Sequence changes in a minibinder against a clostridial eL8/eL30-family protein

The target was a protein from Clostridia containing a ribosomal protein eL8/eL30/eS12/Gadd45 domain. The binding site spanned a helix with both charged and hydrophobic side chains, a neighbouring strand, and a later helix leading into an acidic loop. The binder was a helical protein of 75 residues. All structures, and all judgements of stronger, weaker or unchanged binding, came from computation rather than measurement.

Target sequence: MEIKNNTRLYGMLGFAMRAGRVIIGTEIVCSSMSRRGKDSPKLVLVSFTASAGTKKKVLTKSEFYHIDCIVIDIDSGELGRLLGKTYAPTVIAITDERFADEIKRAIGSDNQGGDQ

Starting binder sequence: SEEKRGKYERAAKSLGEVLQLLLQDGYPKEEAARIAERDGEIQVRVVAKTPENRELFREILKEAFEEVKREHEAQ

In silico complex, binder last:
């Protein structure tokens, strides 16, 4: 059986949100990239449904600050629901290195025989 | 698999859109290509976990980038 919803990824995103380690929103994420220390973004996630302009802005700025930025296969509606929001964000950042590492490992992985 | 191919295709489309905007904004072709390729390699490293899937994703990215370049050259 192949589980198409990435349960590990969604679980880690929820945990990061409850721990207060998620920044939500394109402008807030972009402005945070110059921060240093424990509050700085460690991983940026952009929904594939974001506009081309948003993707360009976030990917380019992330590259400048040497922050990994991943286009995730989660539409903005689903991302909002996952984070407990009533709106559809397209960009978030994880500000904790451990959560960021776990989330990167979960991206692209499927339970029981996925891309390992 | 077909599911992973679809995911790679959607990501590649996203990076192709970024390449297209860079070219439209007047970036030199070589600089725009380098930016897109660096972004693409980050996606490959994180999203695809086996050598086989990484090669597949790279092929999909290359095709997307070449299509954008061809469309730009035709303008």
């Amino acid at each position: 059986m192949e589980i198409k919803n990435n349960t590990r990824l969604y679980g880690m995103l929820g945990f990061a949100m409850r721990a207060g380690r998620v920044i939500i929103g394109t402008e807030i994420v972009c402005s945070s990239m110059s921060r240093r220390g424990k509050d700085s973004p460690k991983l940026v996630l952009v929904s594939f449904t974001a506009s081309a302009g948003t993707k360009k802005k976030v990917l380019t700025k992330s590259e400048f600050y040497h922050i990994d930025c991943i286009v995730i296969d989660i539409d903005s509606g689903e991302l909002g629901r996952l984070l407990g929001k009533t709106y559809a964000p397209t960009v978030i950042a994880i500000t904790d290195e451990r959560f960021a590492d776990e989330i990167k490992r979960a991206i692209g992985s499927d339970n029981q025989g996925g891309d390992q | 698999s077909e599911e992973k191919r679809g995911k790679y295709e959607r990501a590649a489309k996203s990076l192709g859109e970024v390449l297209q905007l860079l070219l439209q904004d007047g970036y030199p072709k070589e600089e725009a290509a380098r930016i897109a390729e660096r972004d693409g390699e980050i996606q490959v490293r994180v999203v695809a976990k086996t050598p086989e899937n990484r090669e597949l994703f790279r092929e999909i990215l290359k095709e997307a980038f070449e299509e954008v370049k061809r469309e730009h050259e035709a303008q």

Each variant was made from, and compared with, the best design so far.

1. The replacement Q43R made the modelled interaction much weaker, leaving no reliable pose. Gln43, in the binder's second helix, had rested on target Ile70 and hydrogen-bonded to the backbone of target Cys69 and Val71. A longer, charged arginine probably could not fit this strand edge in the same way.

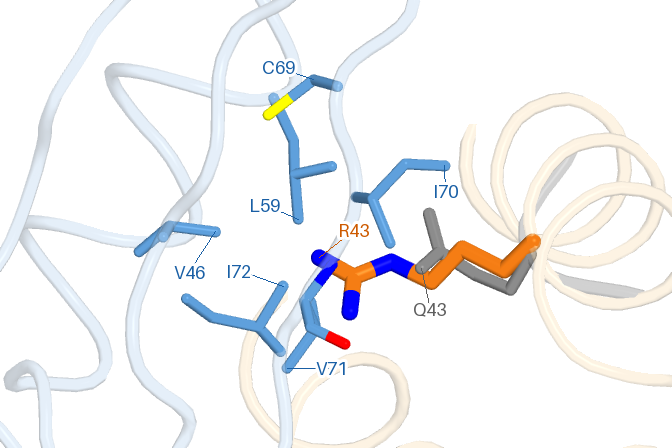
Q43R laid onto the earlier pose near target Cys69, Ile70 and Val71, with the old side chain gray, the new one orange and target residues blue. In every panel, a dashed line is a polar contact in that particular model; the description keeps to bonds found in a majority of the models.

2. L15R also greatly weakened the modelled interaction, and the binder could not be placed with confidence. Leu15, in the binder's first helix, had only grazed target Val71. So small a contact hardly explained the loss, although a charge may have been unwelcome in these hydrophobic surroundings.

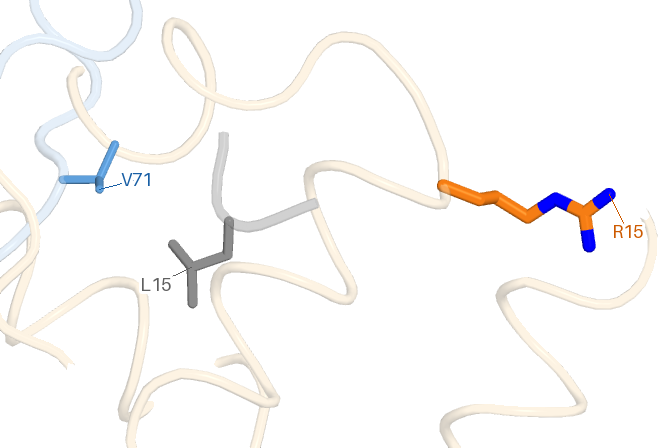
L15R laid onto the earlier pose beside target Val71.

3. With L22F and V47M together, the modelled interaction became far weaker and the pose uncertain. Binder Leu22 had lain against target Lys56, and binder Val47 against target Ile107. Both replacements kept hydrophobic character but added bulk, so crowding at either position was possible.

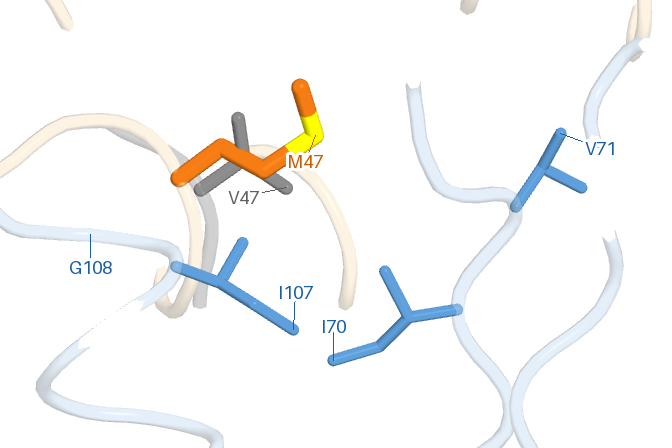
V47M with target Ile70, Val71, Ile107 and Gly108.

4. The pair S14E and V18E sharply weakened the modelled interaction, and no dependable pose emerged. Binder Ser14 had hydrogen-bonded to target Lys55 and touched target Val71, while binder Val18 lay against target Lys55 and Lys56. Glutamates might seem suited to lysines, but these close-fitting positions may have lacked room for long, charged groups.

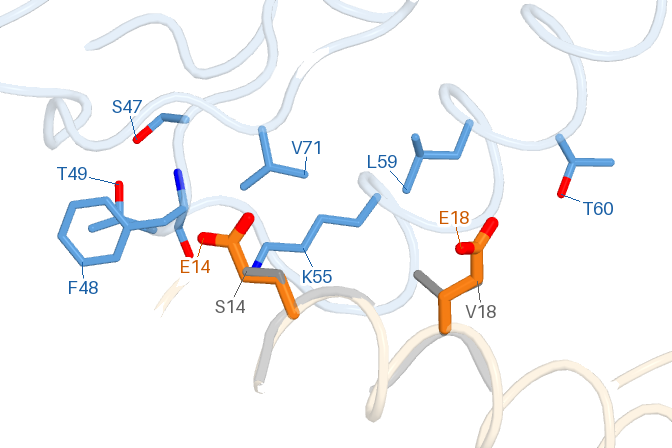
S14E and V18E laid onto the earlier pose near target Phe48, Lys55, Leu59 and Val71.

5. V47D gave a much weaker modelled interaction, with no trustworthy placement. It put a carboxylate where binder Val47 had met target Ile107, and removing that charge from water would probably have been costly.

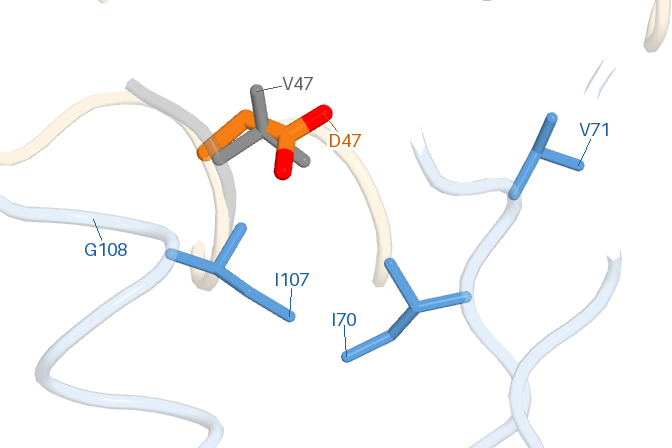
V47D near target Ile70, Val71, Ile107 and Gly108.

6. Combining R10T with D25E left the modelled interaction far weaker and the pose unresolved. Binder Arg10 had lain on target Phe48 and formed a salt bridge with target Asp73, a pairing threonine could not reproduce. Binder Asp25 had paired with target Lys56. Glutamate kept its charge, making R10T the likelier cause, though neither replacement was tested alone.

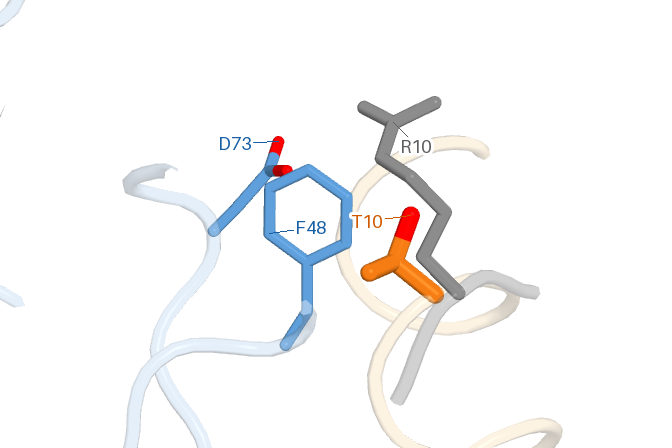
R10T beside target Phe48 and Asp73.

7. R38L with V46L markedly weakened the modelled interaction, again without a reliable pose. The first removed the charge behind binder Arg38's salt bridge to target Glu63. The second reshaped binder Val46, which had nestled against target Ile70, Lys104 and Ile107. Either could have been responsible.

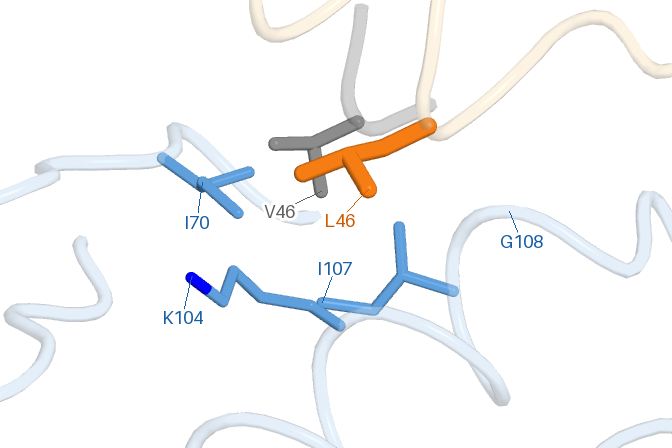
V46L among target Ile70, Lys104, Ile107 and Gly108.

8. After K4E and K49Y, the modelled interaction was much weaker and no pose was convincing. Binder Lys4 had formed a salt bridge with target Asp110 and touched target Asp115, while Lys49, in a binder loop, had hydrogen-bonded to the backbone of target Lys104 and Ile107. Removing two positive charges and adding a negative one probably suited this acidic region poorly.

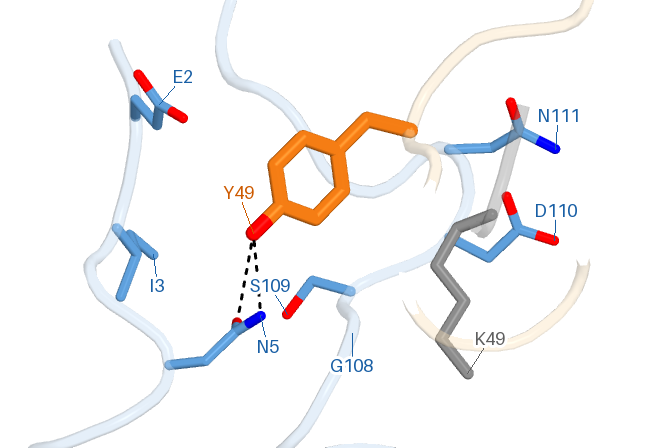
K49Y near target Gly108, Ser109, Asp110 and Asn111.

9. V46H made the modelled interaction stronger, and this variant became the best design so far. Binder His46 kept valine's contacts with target Ile70 and Lys104, gave up target Ile107, and gained a hydrogen bond between its own backbone and that of target Gly108. Elsewhere, binder Ser14 exchanged its contact with target Val71 for a hydrogen bond to the backbone of target Phe48. The flat, polar ring may have let the binder settle slightly differently.

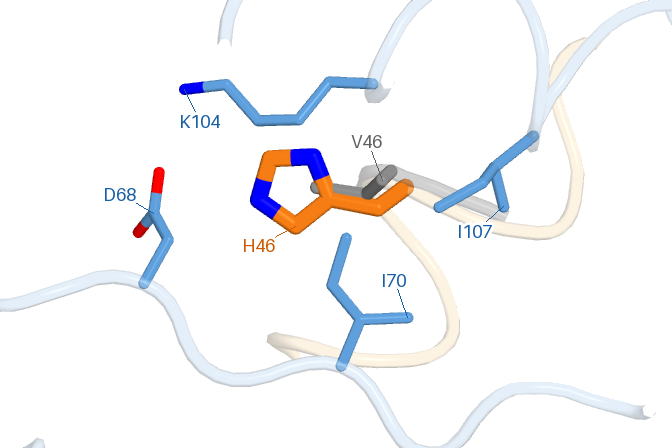
V46H with target Asp68, Ile70, Lys104 and Ile107.

10. Q43Y weakened the modelled interaction severely, and the pose was no longer credible. Binder Gln43 had been touching target Ile70 and Val71 and hydrogen-bonding to the strand backbone. Like arginine, tyrosine was probably too large to take the amide's place.

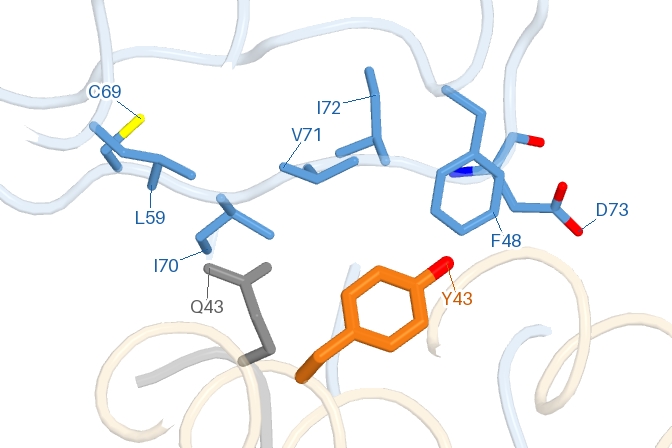
Q43Y near target Leu59, Cys69, Ile70 and Val71.

11. The replacements K4R and R10Y produced a far weaker modelled interaction. The binder adopted a different pose, in which neither new residue touched the target consistently. Binder Lys4's salt bridge to target Asp110 was lost, as were binder Arg10's contacts with target Phe48 and Asp73. Since K4R conserved charge, suspicion again fell on the removal of Arg10, without proof.

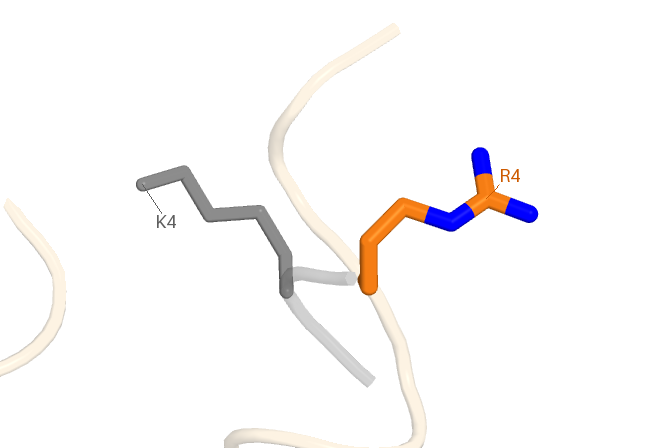
K4R with the old binder laid onto the new pose, where no target residue is close enough to be drawn.

12. G16A and D39R together strengthened the modelled interaction, and both were carried forward into the best design so far. Binder Asp39 had touched target Leu59, with the like-charged target Glu63 nearby in the starting design. Arg39 kept the Leu59 contact, formed a salt bridge with Glu63, and hydrogen-bonded to target Ser62 and the backbone of target Ile67. Binder Leu15 now also reached target Leu59. Binder position 16 made no lasting target contact as either residue, though alanine may have steadied the helix. The contacts pointed to Arg39, but the two effects were not separated.

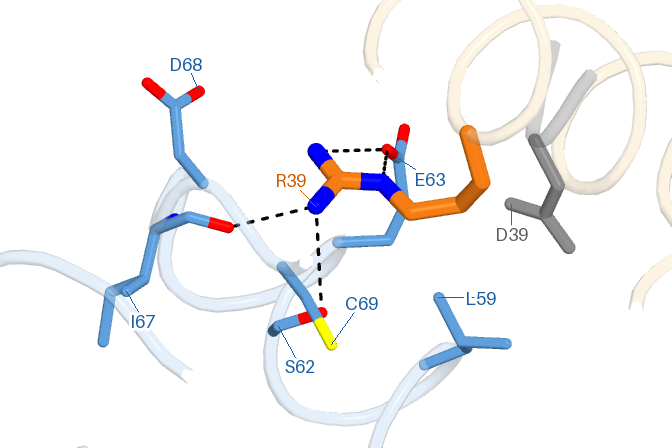
D39R with target Leu59, Ser62, Glu63 and Ile67.

13. With S14A and R39Y, the modelled interaction became weaker. Binder Ala14 still touched target Lys55 but lost serine's hydrogen bond to it and the contact with target Val71. Binder Tyr39 lay on target Leu59 and hydrogen-bonded to target Glu63, but lacked arginine's salt bridge and its bonds to target Ser62 and Ile67. Polar losses at either position could have accounted for the decline.

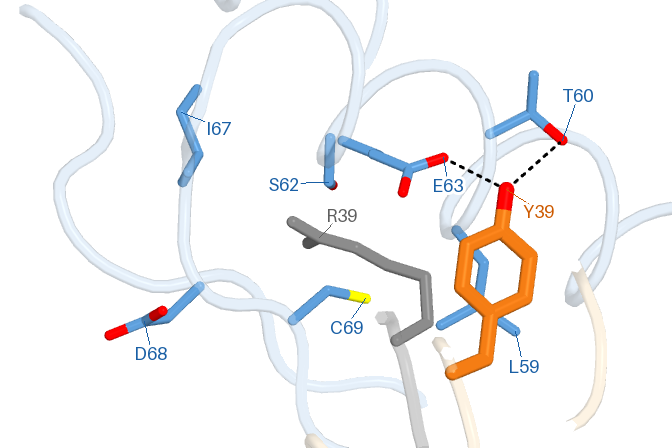
R39Y with target Leu59, Ser62, Glu63 and Ile67.

14. L15Q paired with R38K made the modelled interaction much weaker. Binder Lys38 preserved the salt bridge to target Glu63, whereas binder Gln15 merely brushed target Leu59, on which leucine had rested. Binder Leu22, Asp25 and Ile35 also lost contacts along the same target helix. Taken with L15R, this suggested a need for hydrophobicity at binder position 15, although R38K may have contributed.

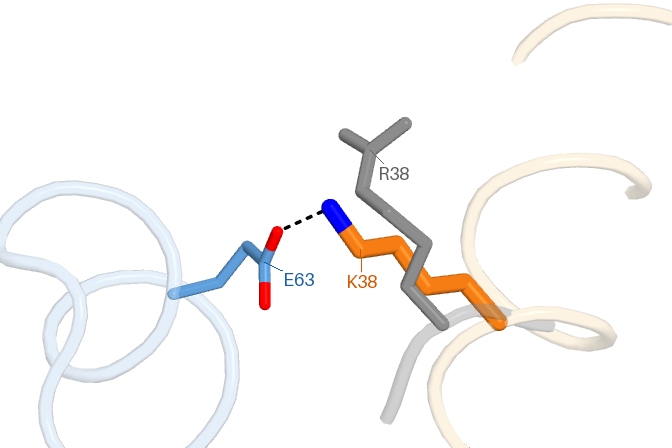
R38K beside target Glu63.

15. A weaker modelled interaction followed L15F and R39Q. Binder Phe15 stayed hydrophobic and contacted both target Leu59 and Val71. Binder Gln39 retained contact with target Leu59 and hydrogen-bonded to target Glu63, but, like tyrosine, lost the salt bridge and the bonds to target Ser62 and Ile67. This was consistent with a preference for arginine, though the larger ring at binder position 15 may also have carried a cost.

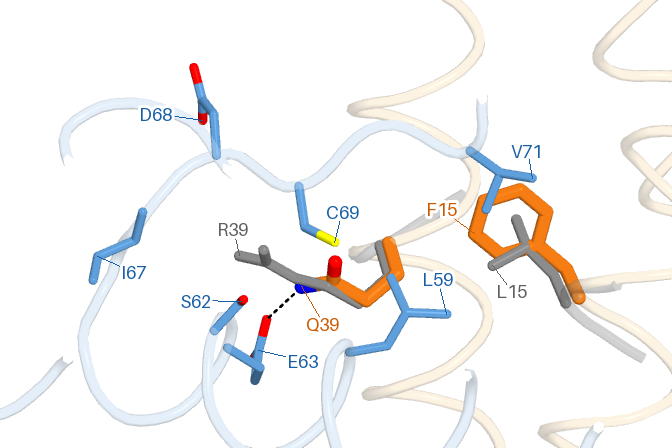
R39Q and L15F near target Leu59, Ser62, Glu63, Ile67 and Val71.

16. E17D left the modelled interaction essentially unchanged and was not kept. Binder Glu17 had touched target Ala52 and formed a salt bridge with target Lys55; the shorter aspartate lost the bridge and scarcely reached Ala52. That salt bridge therefore appeared to contribute little.

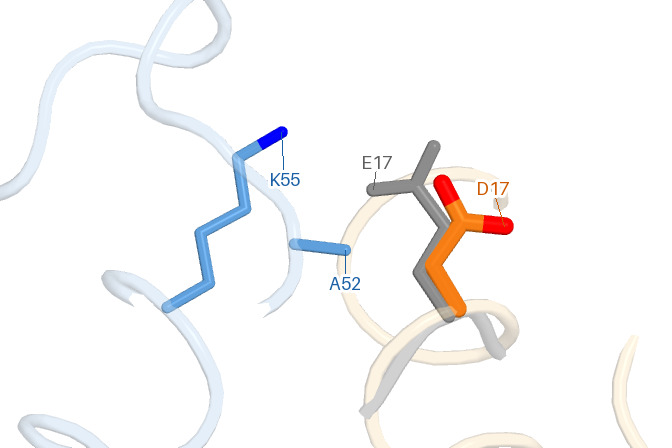
E17D beside target Ala52 and Lys55.

17. Q43D with K49E greatly weakened the modelled interaction. Binder Asp43 retained glutamine's contacts with target Ile70 and Val71, including the hydrogen bond to the Val71 backbone. Binder Glu49 lost lysine's contacts with target Asp115 and only skimmed target Gly108 and Asp110. Repulsion from the acidic loop was plausible, as was a penalty for placing aspartate against the hydrophobic strand.

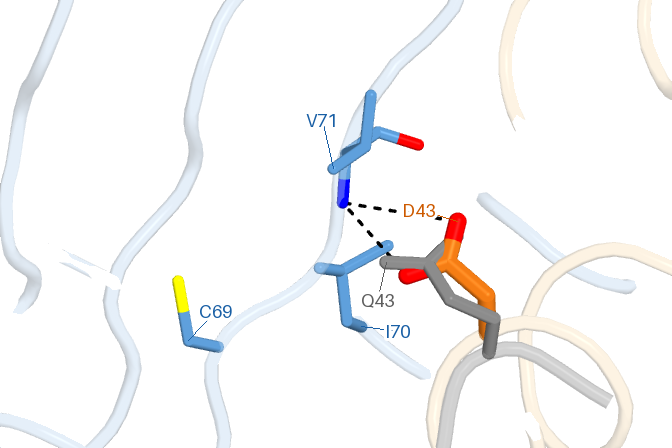
Q43D against target Cys69, Ile70 and Val71.

The best design overall was variant 12, carrying G16A, D39R and V46H. Its modelled interaction was far stronger than that of the starting design, and its interface was predicted with confidence.

Final binder sequence: SEEKRGKYERAAKSLAEVLQLLLQDGYPKEEAARIAERRGEIQVRHVAKTPENRELFREILKEAFEEVKREHEAQ

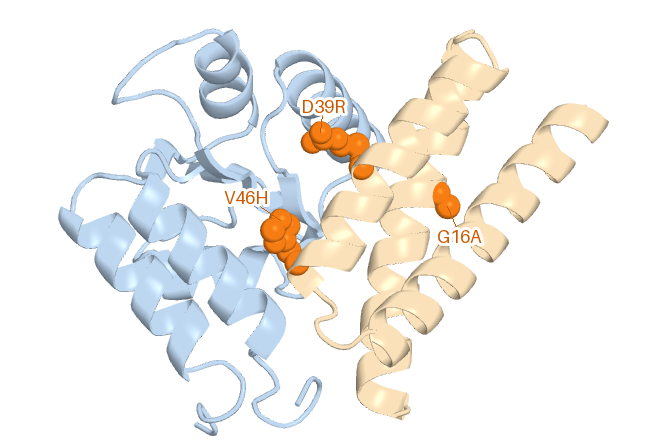
The final complex, with the target pale blue, the binder pale orange and side chains that differ from the start as orange spheres.

Against the target's strand, the predictions favored glutamine at binder position 43, hydrogen-bonding to the Val71 backbone, and histidine at 46, between target Ile70 and Lys104. Along the target's Lys55 to Glu63 stretch, they favored a small hydroxyl at binder position 14, aliphatic side chains at 15, 18 and 22, and arginines at 38 and 39 facing Glu63. They also favored binder Arg10 at target Phe48 and Asp73, and lysines at binder positions 4 and 49 beside the acidic loop. Many of these preferences rested on paired replacements and remained tentative. Binder position 17 tolerated a shorter acid. The clearest changes to avoid, each isolated in a variant, were arginine or tyrosine at binder position 43, arginine at 15 and aspartate at 47.